# Reading nanobody mutations at a PIN-family toxin interface

Target, a PIN-family toxin component of a toxin-antitoxin system from a Chloroflexota bacterium: MTKFVTAVFDTNILVRLRLAKSKAIRKLWDALLAGEFELITSESILAELDRVLHYPRIFDSNRLSDESVAEFIDTLRRKAVLIEELYEVWRVDEDETDNMFLAAALETYADYLVSEDKHLRAIKYYHGVQIVGLAQFQKEIGL

Starting nanobody: QVQLQESGGGLVQPGGSLRLSCAASGTLDENYANGWYRQAPGKERELVASILRGDRTRYAESVEGRFTISRDNVKNTLYLQMNSLKPEDTAMYYCRDSASKSWGQGTQVTVSS

The predicted pose of the binder on its target:
């Protein structure tokens, strides 16, 4: 009986998955689709992703379309485990966005929160959730 | 909208066992994490156990090894088997269906000599 790793990804990691600019990121996407780990997300996180993917620097520079963004988000909605954050469990720096990711992780007891954000990374460990960068996460799941 | 009803709470001595049930009026969506929460007087509601897709489970450290969450997707029911109960487990226990954003009304568990 193999324990599956569970993780919450912050918005920046999800954007990188959509843009798929490196081999390492494409392997991570394939691992998600194959069920080699469990992504946990929420409608709040997906709404943030939708907003960020529509920033002109991202949307125009990568020639995205409304349809391609919606399709990516729908794929995440189908492939991830969803949770609605309660927002009552919290101890975080002042960034409200960081609270969203920590809440999703805490309300599922996720193994990891994957982020490159220095505020989150500085926490390292919070109530059973390990906060790690992308490279460390890939190492933990054998990529 | 899905309605939830918890049952199975009661008064029990330390070391005893209880099994909580949460009957849902409709289908529980397997793509959402569902769970049991508890709230003691004067404290914040805390997650006790979560069940994810594929019946993968997660537990608060304080209950790991003692509590078991499960679900029956045919009956649309969540369960919490609680063994080796301690006075600090005393709380109102709630189930939650994240997909419909529904809570039950709660069932009281009291562990006392």
């Amino acid at each position: 009986m193999t324990k599956f790793v569970t993780a919450v990804f912050d918005t920046n990691i999800l954007v990188r998955l959509r843009l798929a600019k490196s081999k390492a990121i494409r392997k991570l996407w394939d691992a998600l689709l194959a069920g080699e780990f469990e992504l946990i997300t929420s409608e709040s996180i997906l709404a943030e992703l939708d907003r960020v993917l529509h920033y002109p620097r991202i949307f125009d520079s990568n020639r995205l379309s409304d349809e391609s963004v919606a399709e990516f988000i729908d794929t995440l909605r189908r492939k991830a485990v969803l949770i609605e954050e309660l927002y009552e469990v919290w101890r975080v720096d002042e960034d409200e966005t960081d609270n969203m990711f920590l809440a999703a992780a805490l309300e599922t007891y996720a193994d990891y929160l994957v982020s490159e954000d220095k505020h989150l990374r500085a926490i390292k460990y919070y109530h059973g959730v390990q906060i790690v960068g992308l490279a460390q996460f890939q190492k933990e799941i054998g990529l | 909208q899905v309605q939830l009803q918890e049952s199975g709470g009661g008064l029990v001595q330390p070391g005893g066992s209880l099994r909580l049930s949460c009957a849902a009026s409709g289908t529980l969506d397997e793509n959402y994490a569902n769970g049991w929460y508890r709230q003691a007087p004067g404290k914040e509601r805390e997650l006790v156990a979560s069940i994810l897709r594929g019946d993968r489970t997660r537990y608060a450290e304080s209950v790991e090894g003692r509590f078991t969450i499960s679900r029956d997707n045919v009956k649309n029911t969540l369960y919490l088997q609680m063994n080796s109960l301690k006075p600090e487990d005393t709380a109102m226990y709630y189930c939650r269906d994240s997909a419909s954003k529904s809570w039950g009304q709660g069932t009281q568990v009291t562990v006392s000599s």

The site spans the target's strand residues T6 and E38, helix residues such as K79, E107 and T108, and loop residues including F4, A80 to L86, Y109 and D111. Nanobody CDR1 pairs with the backbone of target L82, CDR2 reaches target F4, E38, V81 and D111, and CDR3 meets target I83, E84 and L86.

All structures and outcomes here are computed, and none is measured experimentally. Numbering is sequential along each chain, with no antibody scheme applied. Each candidate carries one nanobody mutation and is compared with the parent, the best design so far.

## Candidate 1: S98→M

What happens when methionine replaces this CDR3 serine?

Result: The candidate ranks lower and is not carried forward. S98 rests against target I83, whereas the methionine version has no reliable pose. The longer side chain may need more room than is available.

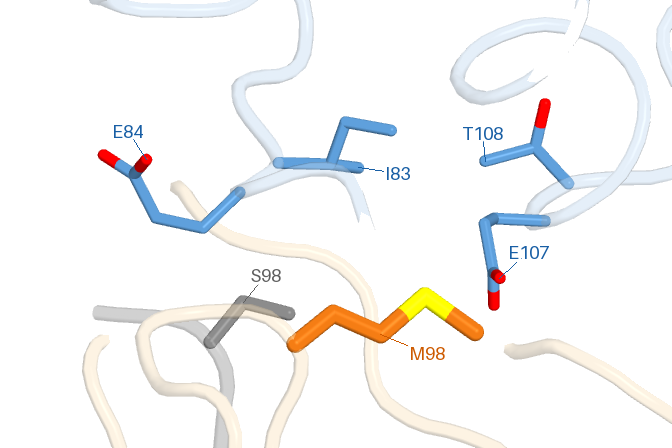
S98→M near target I83, E84, E107 and T108, with the old side chain gray, the new one orange and target residues blue. These views use one predicted model apiece and draw its polar contacts as dashes; the text follows the consensus of the predictions, so the two can differ.

## Candidate 2: Y32→F

How does CDR1 respond to losing this hydroxyl?

Result: The rank is essentially unchanged, so the parent stays. Phenylalanine keeps tyrosine's packing on target L82 and also touches E84, while nanobody S98 gains a hydrogen bond to that glutamate's backbone. The hydroxyl appears dispensable.

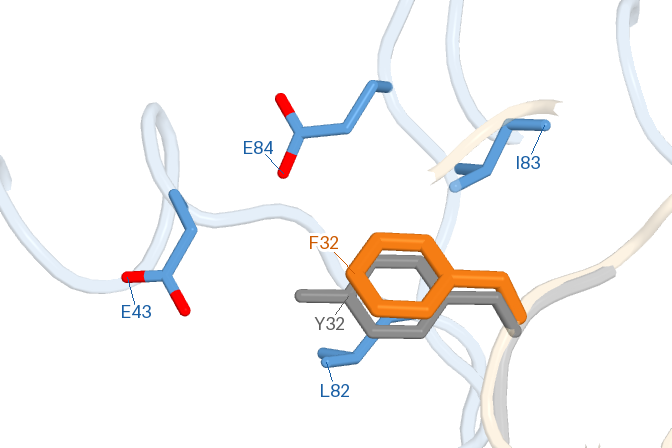
Y32→F beside target L82, I83 and E84.

## Candidate 3: R58→Y

What follows from exchanging this CDR2 arginine for tyrosine?

Result: The candidate underperforms badly in silico and is dropped. R58 hydrogen-bonds to target T6 and the F4 backbone, packs against T108 and Y109, and forms a salt bridge with D111. Tyrosine cannot supply that charge, which may be why its complex cannot be placed confidently.

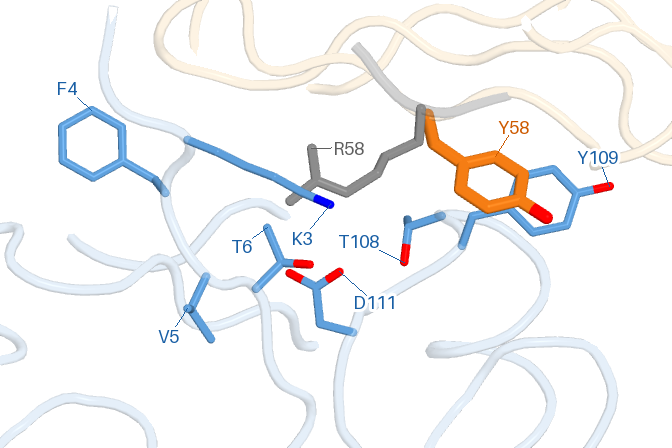
R58→Y laid onto the parent's pose, near target F4, T6, T108, Y109 and D111.

## Candidate 4: K101→R

Does the choice of positive side chain matter here in CDR3?

Result: The modelled interface improves, and this candidate becomes the parent. Both residues pack against target E84 and form a salt bridge with it, and nanobody S98 now hydrogen-bonds to the E84 backbone. Arginine's broad guanidinium group may hold the carboxylate better. The backbone bond alone is an unlikely explanation, since it also appears with Y32→F.

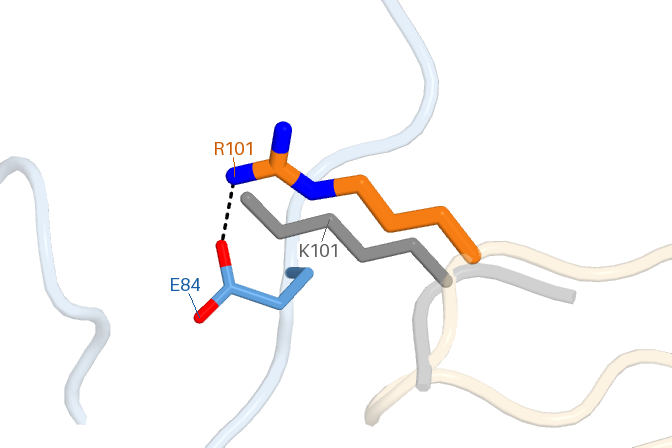
K101→R beside target E84.

## Candidate 5: A33→W

What does tryptophan do at this CDR1 position?

Result: The candidate ranks far lower and is discarded. A33 makes a backbone-to-backbone hydrogen bond with target L82, and with tryptophan no dependable pose emerges. Such pairing brings the chains close together, probably too close for a bulky ring.

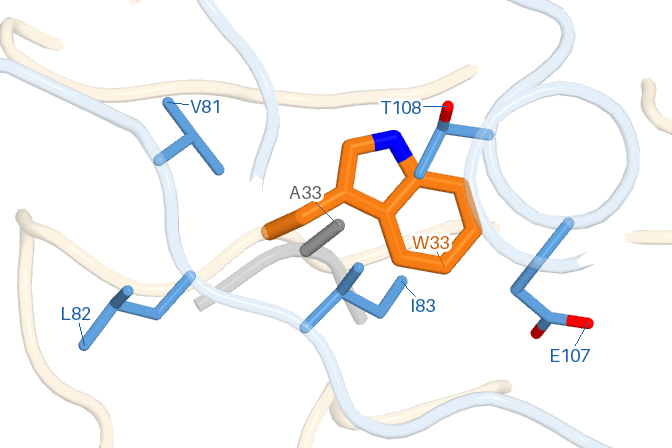
A33→W among target V81, L82, I83, E107 and T108.

## Candidate 6: R56→M

What is the effect of removing this CDR2 charge?

Result: The candidate performs on a par with the parent, which is retained. R56 packs on target F4 and forms a salt bridge with E38. Methionine loses the bridge but lies against F4, T6 and E38, so packing seems an adequate substitute.

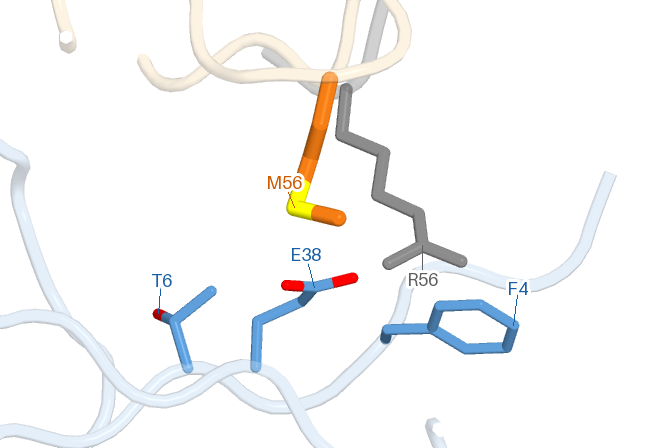
R56→M near target F4, T6 and E38.

## Candidate 7: Y32→I

How does a branched side chain compare with this CDR1 ring?

Result: The modelled interface deteriorates sharply, and the parent stands. Y32 currently packs on target L82 and E84, while isoleucine leaves the pose uncertain. Since phenylalanine is tolerated, a flat aromatic ring seems to matter more than hydrophobicity alone.

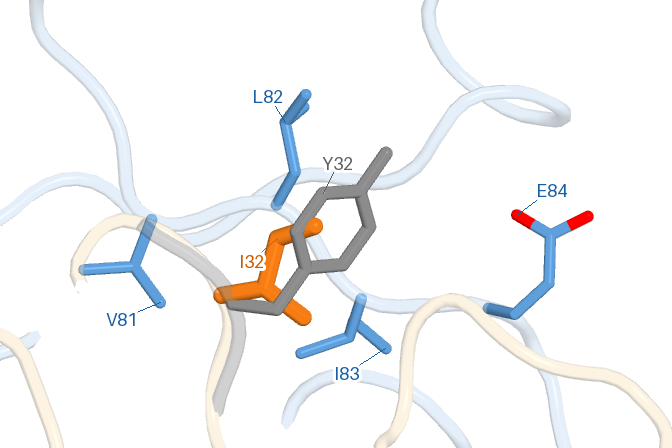
Y32→I beside target V81, L82, I83 and E84.

## Candidate 8: S98→G

What happens when this CDR3 side chain is removed?

Result: The candidate outperforms the parent in silico and replaces it. Serine hydrogen-bonds to the backbone of target E84, and glycine does so through its own backbone. Nanobody R101 gains contacts with target S44 and L86, and nanobody S50 packs on target T108, although nanobody Y37 leaves L86. Together with the methionine result, this suggests that minimal bulk lets the loop settle against the target.

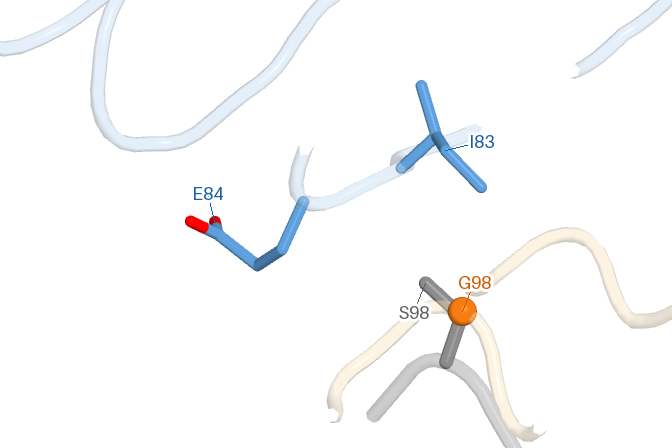
S98→G next to target I83 and E84.

## Candidate 9: A33→Y

How does tyrosine fare in place of this alanine?

Result: It ranks much lower and is rejected. The backbone bond to target L82 survives, and the ring adds packing on I83 and T108. However, nanobody Y37, S50 and R101 lose contacts with target E107, T108 and L86, respectively. As with tryptophan, bulk appears disruptive, here despite new local contacts.

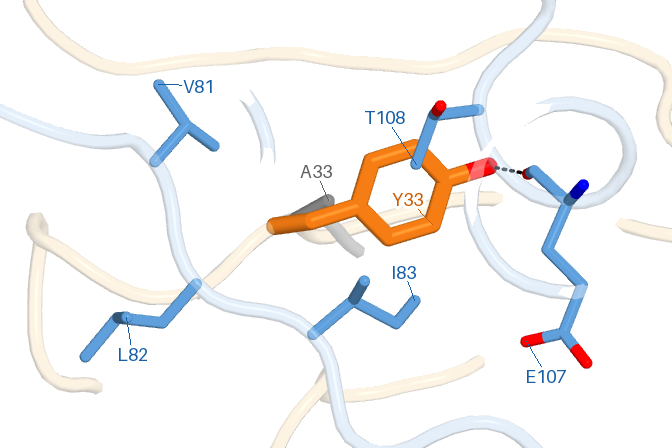
A33→Y among target V81, L82, I83, E107 and T108.

## Candidate 10: L52→G

What follows from trimming this CDR2 leucine to glycine?

Result: The candidate falls far below the parent and is set aside. L52 packs on target V81, and without it the model finds no convincing arrangement. Glycine probably leaves a hydrophobic gap and may loosen the loop.

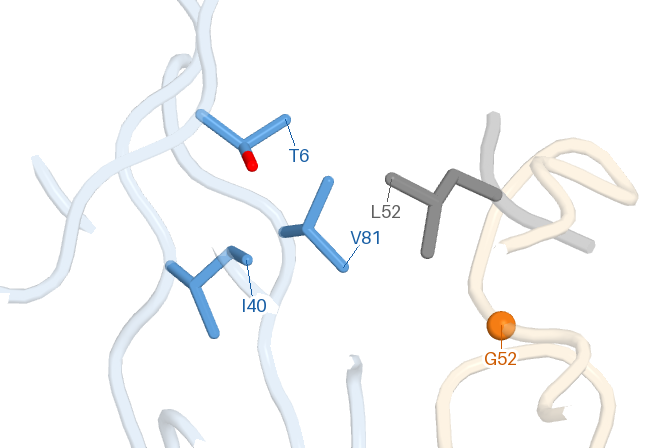
L52→G near target T6, I40 and V81.

## Candidate 11: L52→I

Does moving the branch point of this side chain matter?

Result: The candidate ranks higher and becomes the parent. Isoleucine keeps leucine's contact with target V81 and adds F4. Nanobody R58 also packs on F4, while losing its hydrogen bond to target T6. The new shape seems to suit this hydrophobic patch better.

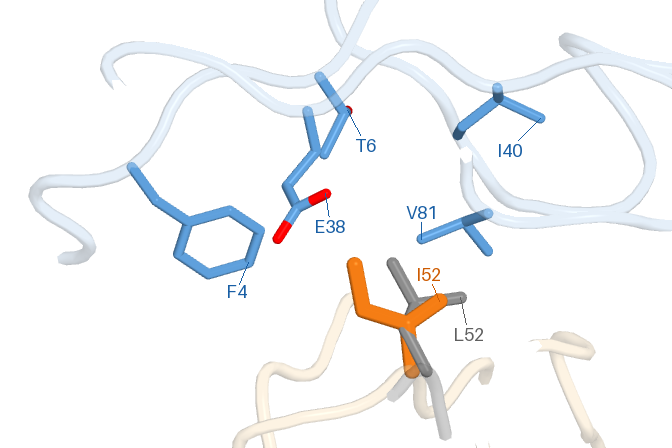
L52→I among target F4, T6, E38, I40 and V81.

## Candidate 12: N34→K

What does an added positive charge do here in CDR1?

Result: The rank barely moves, and the parent is kept. Neither residue touches the target consistently, which probably explains the tolerance. Nanobody R101 gains a hydrogen bond to the backbone of target E85, without evident benefit.

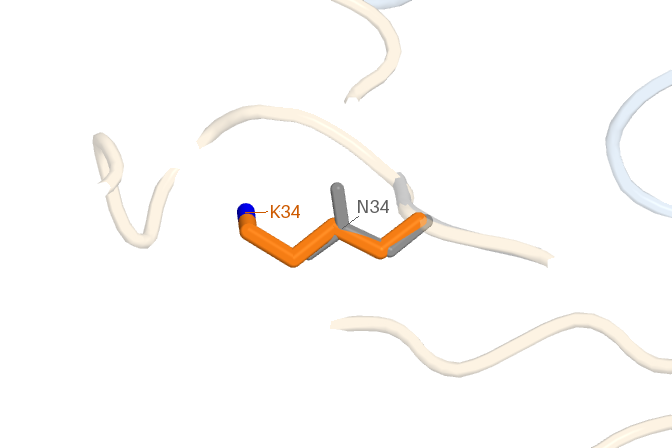
N34→K, with no target residue close enough to be drawn.

## Candidate 13: R53→L

How does leucine compare with this CDR2 arginine?

Result: The modelled interface deteriorates severely, so the mutation is dropped. R53 forms a salt bridge with target E38, hydrogen-bonds to the K79 and A80 backbones, and packs on V81. Leucine's side chain can make none of those polar links, a likely reason that no trustworthy pose is found.

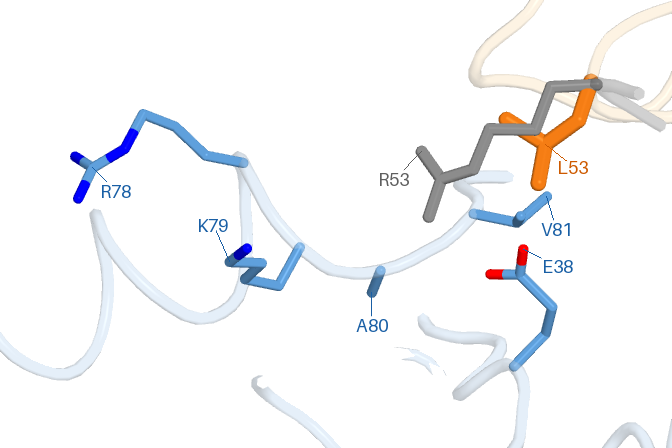
R53→L laid onto the parent's pose, near target E38, K79, A80 and V81.

## Candidate 14: R96→A

What happens when this CDR3 arginine is shortened to alanine?

Result: The candidate underperforms in silico and is not kept. In this parent, R96 hydrogen-bonds to the backbone of target E84, packs on L86 and forms a salt bridge with E107. Alanine only grazes L86. New packing of nanobody A33 on target I83, and nanobody I52 on target E38, apparently cannot compensate.

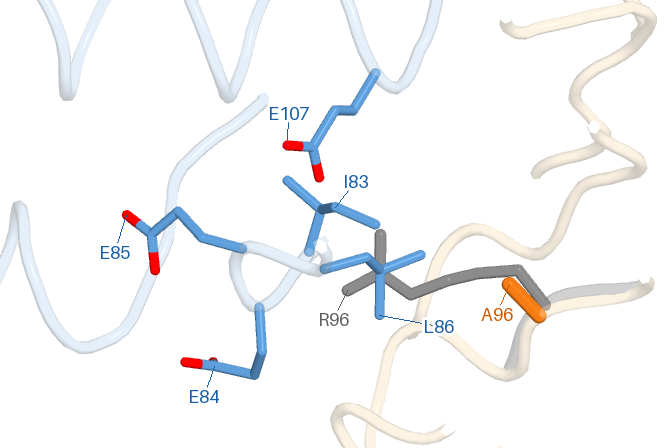
R96→A near target E84, L86 and E107.

## Candidate 15: R58→F

What does a purely hydrophobic ring do at this position?

Result: The candidate ranks far lower, leaving the parent in place. R58 now hydrogen-bonds to the backbone of target F4, packs on F4 and Y109, and pairs with D111. Phenylalanine yields no credible pose, suggesting that aromatic neighbours do not make up for the lost charge and hydrogen bonding.

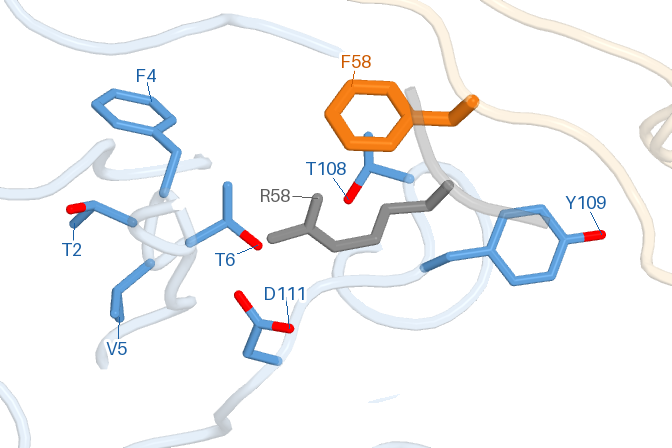
R58→F near target F4, T6, Y109 and D111.

## Candidate 16: A99→S

What is the effect of adding a hydroxyl here in CDR3?

Result: The two designs rank about equally, and the parent stays. Alanine and serine both merely brush target E84, so the hydroxyl seems to contribute little. Nanobody I52 picks up a contact with target E38.

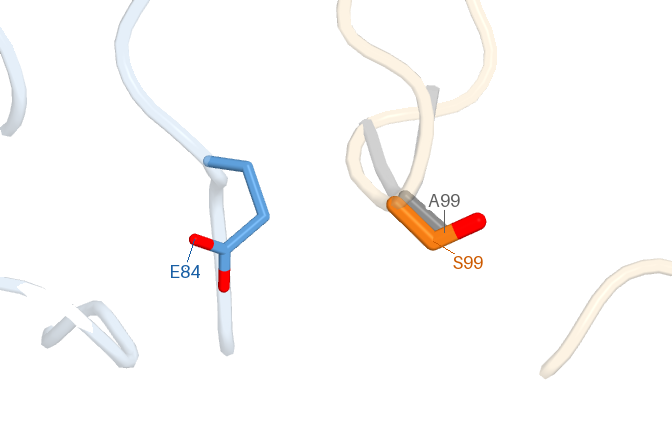
A99→S beside target E84.

## Candidate 17: R58→Y

How does this mutation behave in the current parent?

Result: It again underperforms by a wide margin and is discarded. Arginine's contacts with target F4, Y109 and D111 give way to an unresolved pose. Both aromatic replacements lack the charge to pair with D111, though their shape may also be at fault.

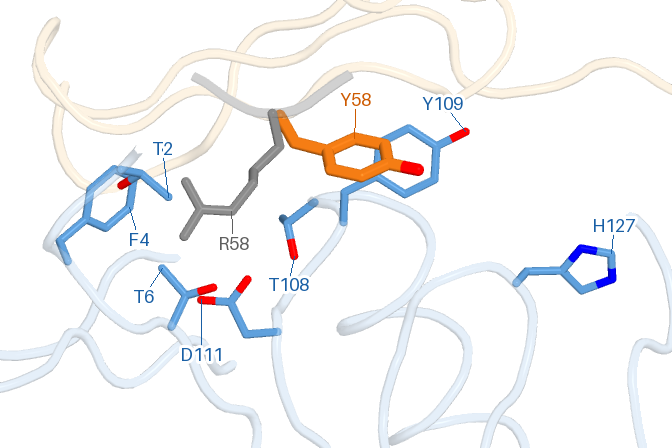
R58→Y laid onto the current parent's pose, near target F4, T6, Y109 and D111.

## The resulting design

The overall best is candidate 11, carrying L52→I / S98→G / K101→R. It ranks far higher than the starting nanobody, and its interface is predicted with confidence.

Final nanobody: QVQLQESGGGLVQPGGSLRLSCAASGTLDENYANGWYRQAPGKERELVASIIRGDRTRYAESVEGRFTISRDNVKNTLYLQMNSLKPEDTAMYYCRDGASRSWGQGTQVTVSS

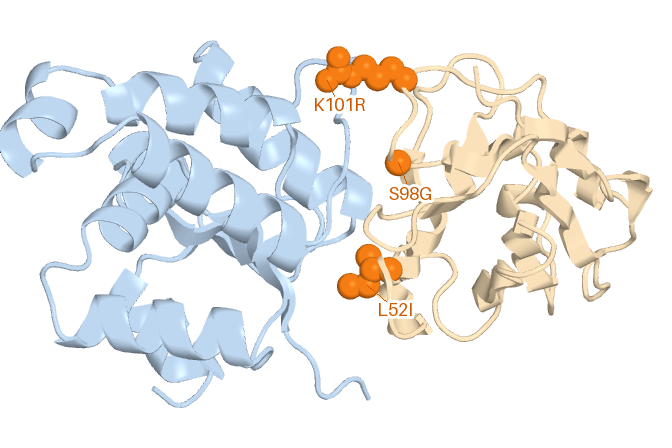
The final complex, with the target pale blue, the nanobody pale orange and side chains that differ from the start as orange spheres.

## What this target wants

The predictions favor arginines facing the target's acidic residues: nanobody R53 at E38, R58 at D111, R96 at E107 and R101 at E84. The first three also hydrogen-bond to the target's backbone, which may help explain why they are harder to replace than R56, where methionine serves equally well.

They also favor close backbone pairing, of nanobody N31 and A33 with target L82 and of G98 with target E84. Alanine at 33 and glycine at 98 appear to leave the necessary room.

For packing, the preferred nanobody residues are an aromatic at 32 against target L82 and isoleucine at 52 against target F4 and V81. Framework L47 and A60 meet target Y109, and framework W103 meets target L86, although these positions are untested. The mutations tried at 34 and 99 make little difference.

The changes to avoid, according to the predictions, are bulk at nanobody positions 33 and 98, loss of the ring at 32, glycine at 52, and uncharged replacements at 53, 58 and 96.